# Mutational analysis of a minibinder against a dienelactone hydrolase family protein

A leucine on the first helix of the target, a dienelactone hydrolase family protein, lay where a strand and a helix of a 66-residue minibinder converged. That strand, the binder's fourth, also paired edge to edge with a target strand. All structures and effects on binding described here were computed, and are plausible estimates rather than measurements.

Target sequence: MAILQALVSRLLSEEGVLSVSVTGFCYGGTFSYALALAEPRLASAVPFYGHCTASDEELAALEVAVLAFYGDQDAPLMEQVPRIREATAGKDVELVVYPGAGHAFFNDSNDGTYDEAAATDAWPRALAFLRAHAI

Starting binder sequence: MKLIKEYEEGNFLFRIYEDEDDDGKPYRSQEIYLKESGLMLTVRVDPDASLKSEIEIAIFLKKELQ

Computed backbone of the complex, before any changes:
């Protein structure tokens, strides 16, 4: 995490760089949440089935735009969703929950976890969100 | 948005797109997939500095991560 934060901070200081956003899956989704909380200069973050370890106070201070994706069969992560929604009320933070999808629903290399309906809905929304917050 | 370059190097996949902001000003969007961490960084770059910045970003990533 400290290496990833330093990487993002270094990119934001490079001449010619206009903005940086982060997208991540599973552990990468957890890192995406953590980066958004640690680096307010990020333009946006898109965690897929990521664990959020932030307190309510840290979430209330969140300044980065977030679009997060979950499957409703991912019970440990679904337990967090009401808290995150409450703590980020009024912010540019949206949590999208797919009925029937589990953890790692976007991984099309894993027949046991891949959910085509969820994945094909999520990706265009993620791309549109990233573009809307590009500059 | 138009893909203008794609390449892989080690644990990284790079995609560079040409795009415009709301005022029609051009910028480049560089997607950097960090395969081991499951992360994608999307870095938007001023095209007037873009070749130099793209080369410098790639060199920086190789030094810091590999």

Each design was built on and compared with the baseline, the best binder up to that point.

## The paired strand and the neighbouring helix

When introduced into the starting binder, Leu41His/Val45Asn greatly impaired predicted binding. Binder Leu41 had rested against target Leu7 and Val22, whereas Val45 only grazed the target. The mutant could not be placed reliably, perhaps because a polar histidine suited that hydrophobic patch poorly, although the mutations were not separated.

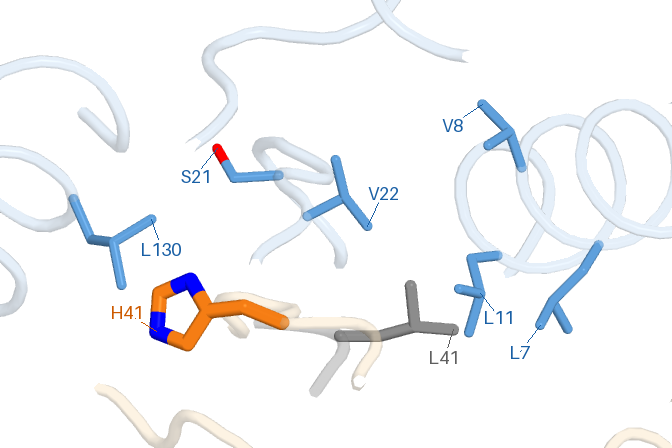
Leu41His, with the old side chain in gray, the new in orange, and target residues including Leu7 and Val22 in blue. Throughout, dashed lines are the polar contacts of just the one model drawn; the text goes by what most predictions agree on, which may be fewer bonds.

Phe60Trp was neutral for predicted binding. On the binder helix, the larger ring kept the contacts with target Leu7 and Arg10 and also reached Ala6, without evident benefit.

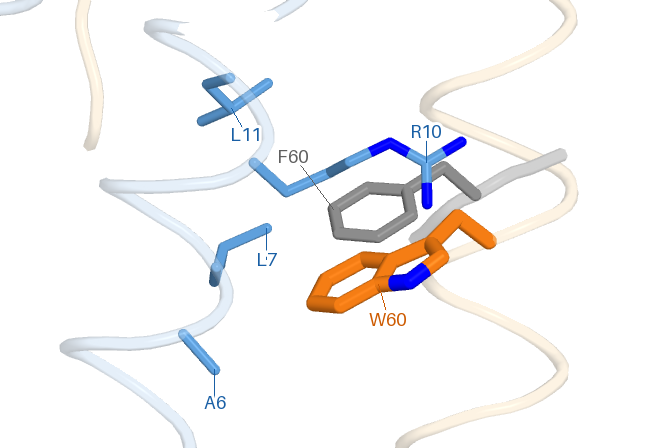
Phe60Trp beside target Ala6, Leu7 and Arg10.

Arg44Ile/Val45Ile was assessed next, and the modelled binder underperformed the baseline. Ile44 preserved the backbone pairing with target Leu18 and Ser19 but lost arginine's hydrogen bonds to Ser19, Ser21 and the Leu130 backbone. Position 45 remained marginal, and the cost could not be assigned to either mutation.

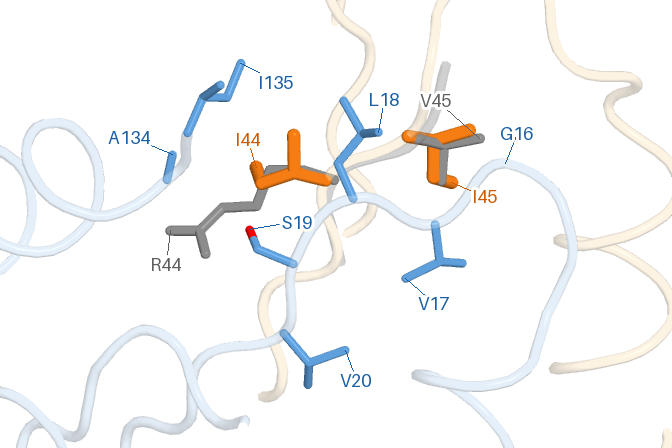
Arg44Ile/Val45Ile with target Val17, Leu18, Ser19 and Ala134.

Introducing Met40His severely weakened predicted binding. Histidine retained methionine's backbone bond and packing with target Thr23 and added contact with Phe25. Partly burying a polar imidazole may have been costly; binder Arg44 also lost its side-chain hold on target Ser19.

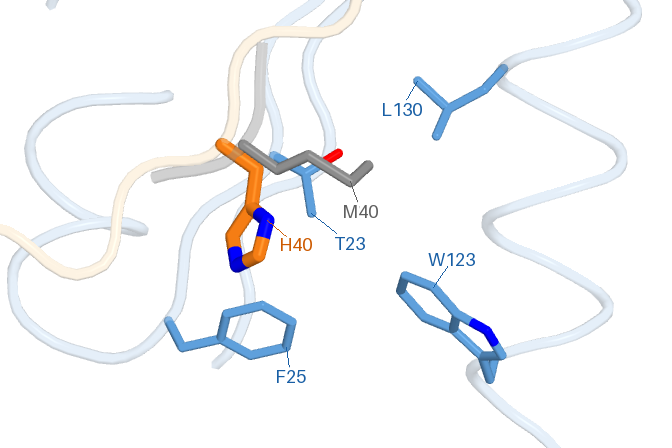
Met40His near target Thr23, Phe25 and Trp123.

Gly38Asn was favorable for predicted binding and entered the baseline. Glycine, at the start of the strand, had offered only backbone pairing with target Phe25. Asparagine added a side-chain hydrogen bond to that backbone and lay against target Phe25 and Tyr27. Replacing a flexible glycine may also have steadied the strand.

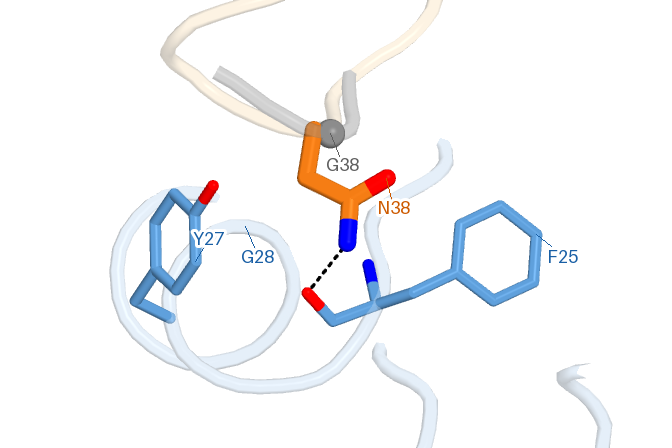
Gly38Asn beside target Phe25, Tyr27 and Gly28.

## Around the target's first helix

With Asp19Ile/Leu65Tyr, the modelled binder fell short of the baseline. Tyr65, near the end of the binder helix, met target Ile3 more fully than leucine had. Ile19, on the second strand, forfeited a salt bridge to target Arg131, a loss that may have outweighed the added packing.

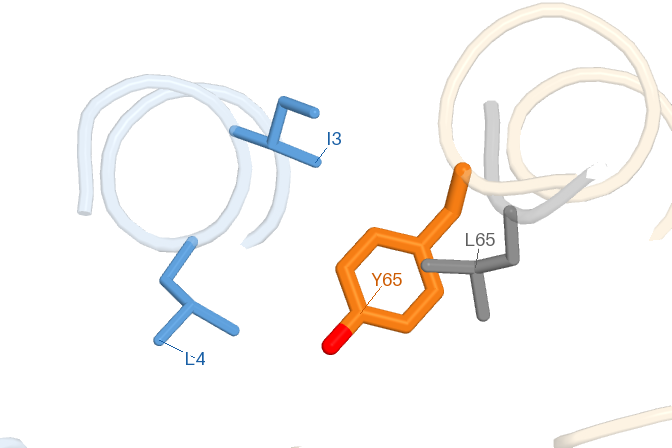
Leu65Tyr with target Ile3 and Leu4.

Introducing Leu39Ala/Ser53Val improved predicted binding, and both mutations were carried forward. On the strand, Ala39 kept contact with target Leu4 but gave up Val22 and Phe31, while binder Leu41 gained contact with Leu4. On the helix, Val53 settled against target Val17, whereas serine had only brushed Glu14. Either relief of crowding or the new hydrophobic contact could have accounted for the gain.

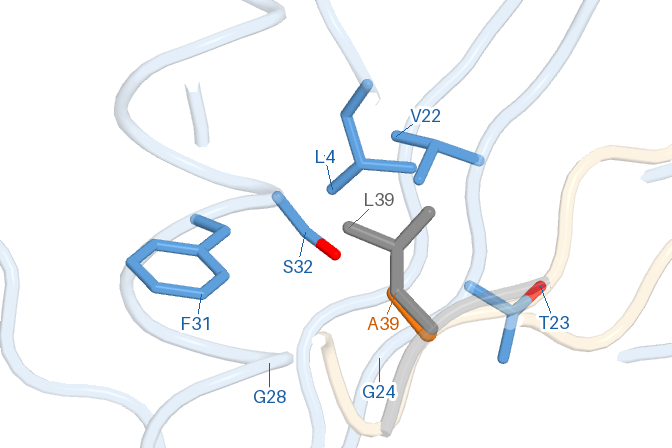
Leu39Ala among target Leu4, Val22 and Phe31.

Leu61Phe/Leu65Met was strongly unfavorable for predicted binding. Phe61 pressed against target Leu7, which leucine had only skimmed, and position 65 still scarcely reached Ile3. Binder Ser37 and Ala39 lost contact with target Leu4, suggesting that the altered helix shifted the fit.

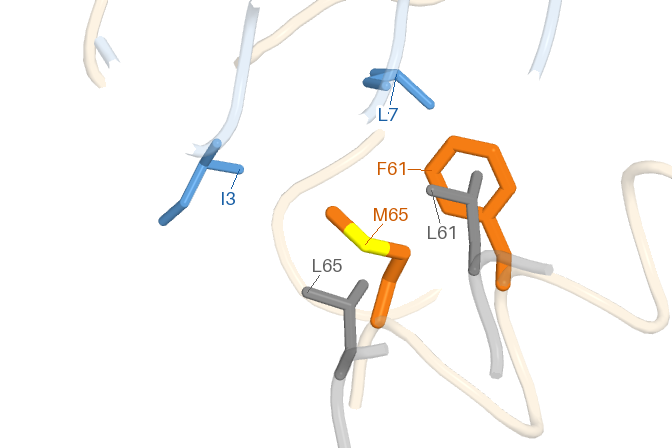
Leu61Phe/Leu65Met near target Ile3 and Leu7, with the old binder superposed on the new pose.

## The strand edge and its flanks

When Glu20Val/Asn38Gln was assessed, the modelled binder performed like the baseline. Position 20 bonded to target Arg131 through its backbone, as valine still could. Gln38 kept the pairing with target Phe25 but lacked asparagine's side-chain contacts, so the earlier gain may have owed more to replacing glycine than to those contacts.

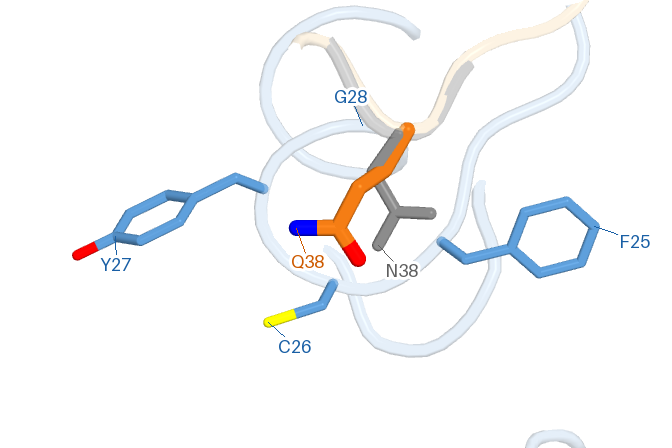
Asn38Gln beside target Phe25 and Tyr27.

Introduced alone, Arg44Leu had no appreciable effect on predicted binding. In this baseline arginine supplied only backbone pairing with target Leu18 and Ser19 and packing against Ala134, all of which leucine reproduced.

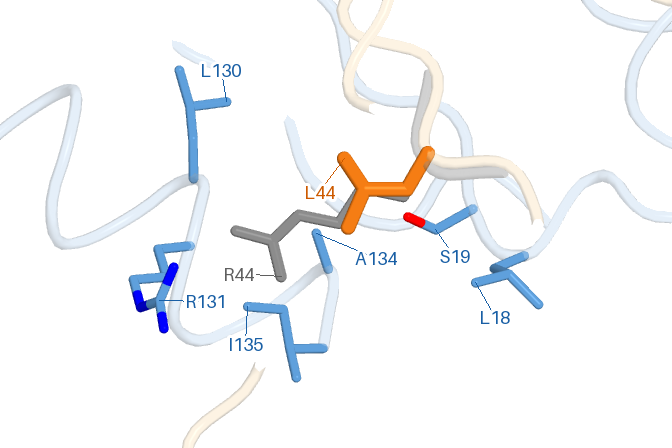
Arg44Leu with target Leu18, Ser19 and Ala134.

Thr42Asp was highly unfavorable for predicted binding. The mid-strand backbone bond to target Ser21 survived, although binder Asn38 lost its side-chain bond to target Phe25. Aspartate's poor strand propensity, or an uncompensated charge near target Leu130, may have been responsible.

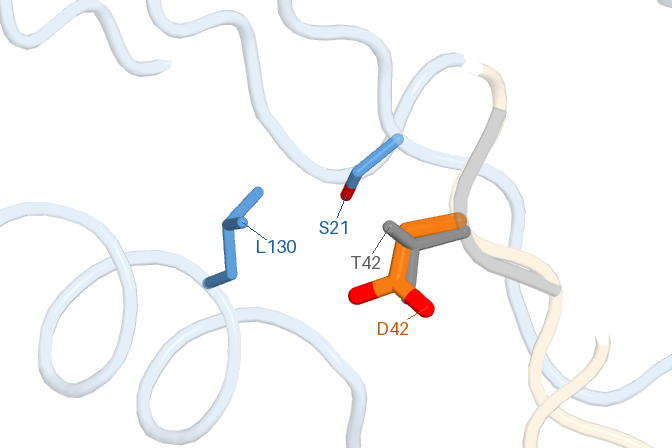
Thr42Asp near target Ser21 and Leu130.

The design carrying Glu20Asn was predicted to match the baseline. Its backbone bond to target Arg131 persisted, again suggesting that this side chain mattered little.

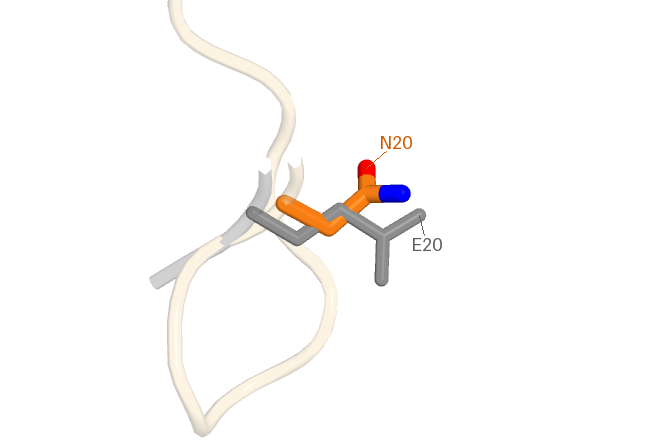
Glu20Asn, with no target residue close enough to be drawn.

Introducing Arg44Val/Phe60Lys sharply impaired predicted binding. Val44 maintained the strand pairing and the contact with target Ala134. Lys60 exchanged aromatic packing against target Ala6 and Leu7 for a salt bridge to Glu14, and brought its positive charge close to Arg10. Since leucine had been tolerated at 44, lysine seemed the likelier cause, though it was never tested alone.

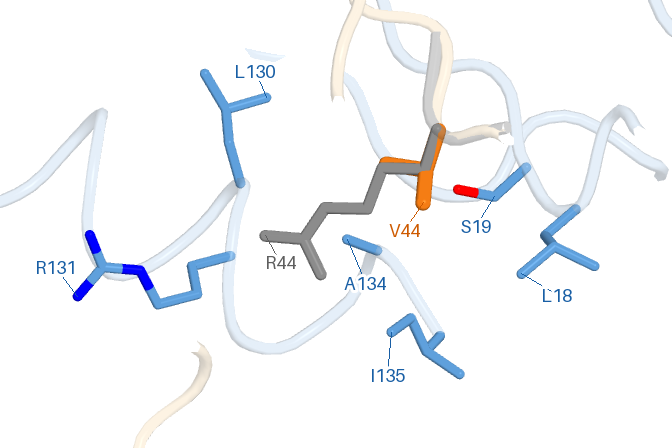
Arg44Val with target Leu18, Ser19 and Ala134.

Ile57Gly was neutral for predicted binding, despite removing the helix side chain that lay against target Leu11. Binder Leu61 and Leu65 gained contacts with target Leu7 and Ile3, respectively, which may have compensated.

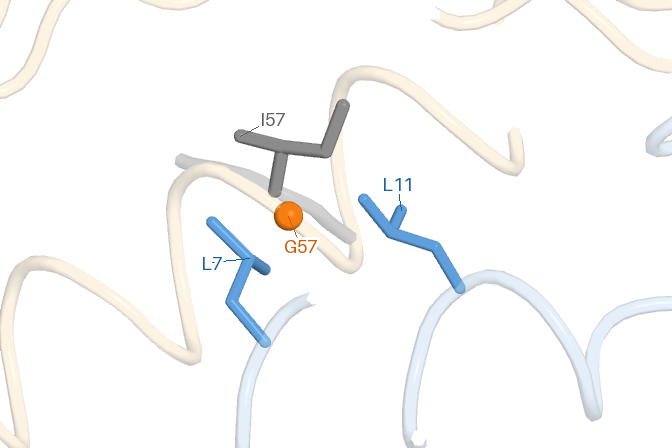
Ile57Gly opposite target Leu7 and Leu11.

Asp21Tyr/Met40Tyr was assessed, and the modelled binder was on a par with the baseline. Tyr21 gained packing and a hydrogen bond with target Ile135, where aspartate had no stable contact. Tyr40 reached target Phe25, but binder Asn38 ceased to pack there, so the changes may have cancelled.

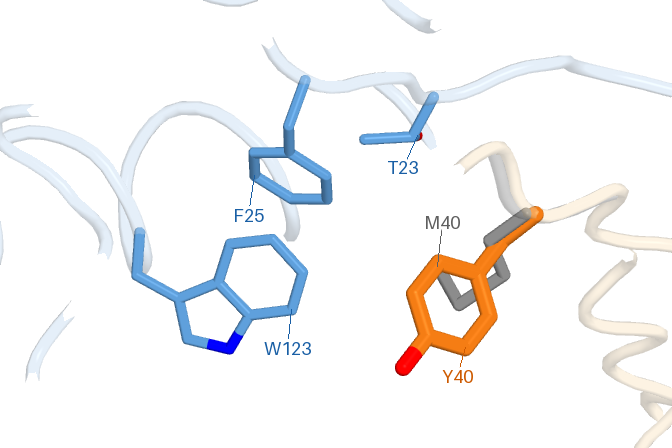
Met40Tyr near target Thr23, Phe25 and Trp123.

## The hydrophobic faces on either side of the strand

When introduced together, Ser37Phe/Leu41Phe improved predicted binding and became part of the baseline. In the loop before the strand, Phe37 added target Ile3 to serine's contacts with Leu4 and Phe31. Phe41 kept leucine's contacts with target Leu4, Leu7, Val8 and Val22 and extended to Leu35. The rings probably filled this nonpolar surface more completely, though their separate contributions were unknown.

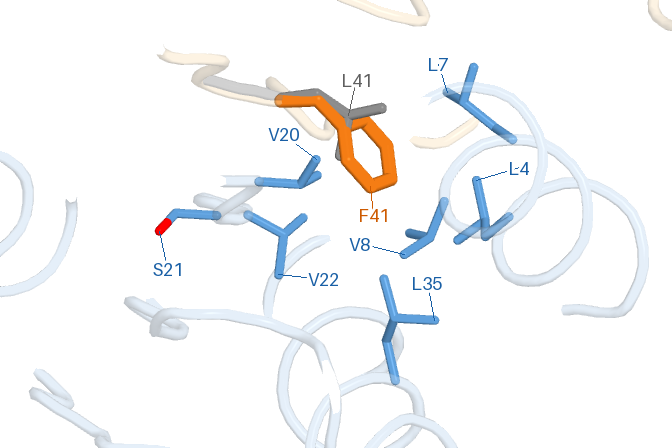
Leu41Phe among target Leu4, Leu7, Val8, Val22 and Leu35.

Phe60Trp, repeated on this baseline, was strongly unfavorable for predicted binding. Both rings contacted target Ala6, Leu7 and Arg10, but with tryptophan, binder Ala49, Lys52 and Val53 lost interactions with target Gly16, Glu14 and Val17, respectively. The remodelled interface apparently could not accommodate a ring that the starting binder had tolerated.

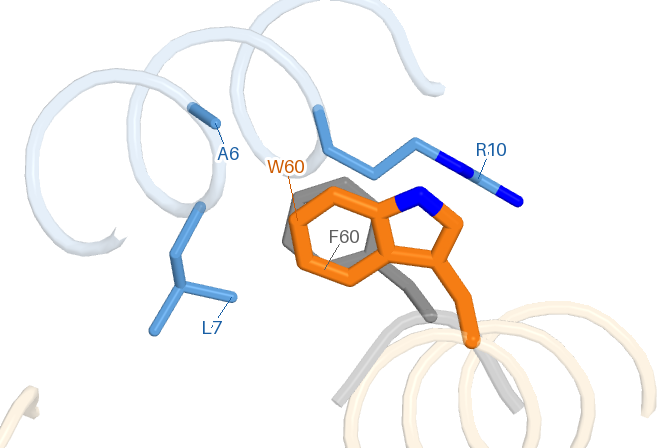
Phe60Trp with target Ala6, Leu7 and Arg10.

With Glu18Phe/Thr42Tyr, the modelled binder underperformed the baseline. Binder position 18 made no lasting target contact in either form. Tyr42 kept the backbone bond to target Ser21 and reached Leu130 and Arg131, but the salt bridge from binder Lys52 to target Glu14 disappeared. Threonine may have suited this strand position better, although an effect of Phe18 could not be excluded.

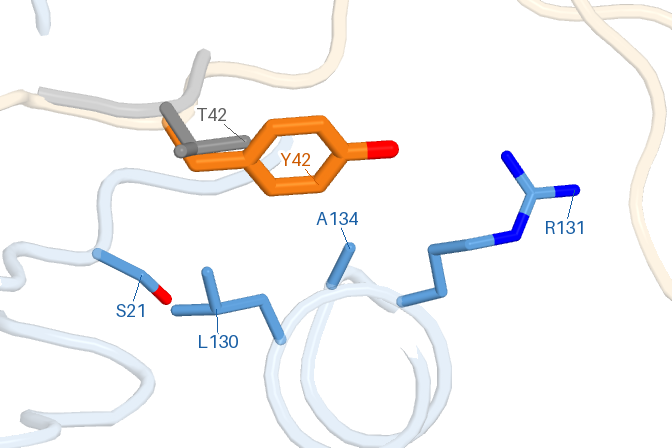
Thr42Tyr near target Ser21, Leu130 and Arg131.

## The interface as a whole

The best design combined Ser37Phe/Gly38Asn/Leu39Ala/Leu41Phe/Ser53Val. Its interface was confidently modelled, and its predicted binding was far better than that of the starting binder.

Final binder sequence: MKLIKEYEEGNFLFRIYEDEDDDGKPYRSQEIYLKEFNAMFTVRVDPDASLKVEIEIAIFLKKELQ

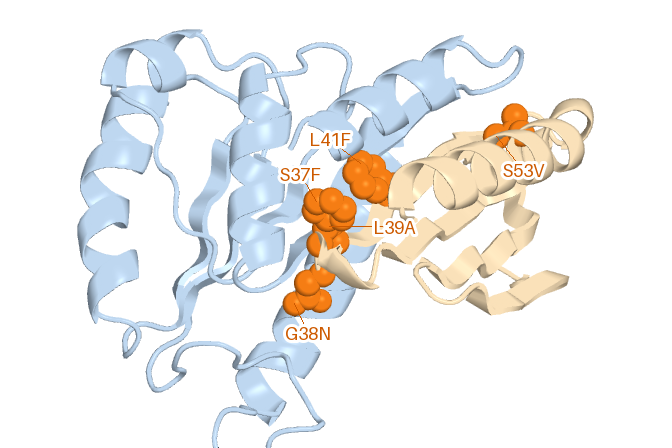
The final complex, with the target in pale blue, the binder in pale orange, and side chains that differ from the start as orange spheres.

The predictions favored a binder whose backbone, at positions 38, 40, 42, 44 and 46, paired with the target between Gly16 and Phe25. Along this strand they preferred asparagine or glutamine to glycine at 38, methionine or possibly tyrosine at 40, and threonine at 42. Hydrophobic side chains covered the target's first helix and its surroundings: phenylalanines at 37, 41 and 60, with a small alanine at 39 and a valine at 53 against target Val17. The gains at 37 and 41, and at 39 and 53, were seen only in pairs. At the rim, the best design placed acidic residues near target Arg10 and Arg131 and a lysine near Glu14.

Binder positions 20 and 57 tolerated the substitutions tried, and 44 accepted leucine. The predictions disfavored histidine at 40, aspartate at 42 and, once the interface had been remodelled, tryptophan at 60. Paired mutations argued more tentatively against a polar residue at 41, a positive charge at 60, added bulk at 42 or 61, and loss of the acid at 19.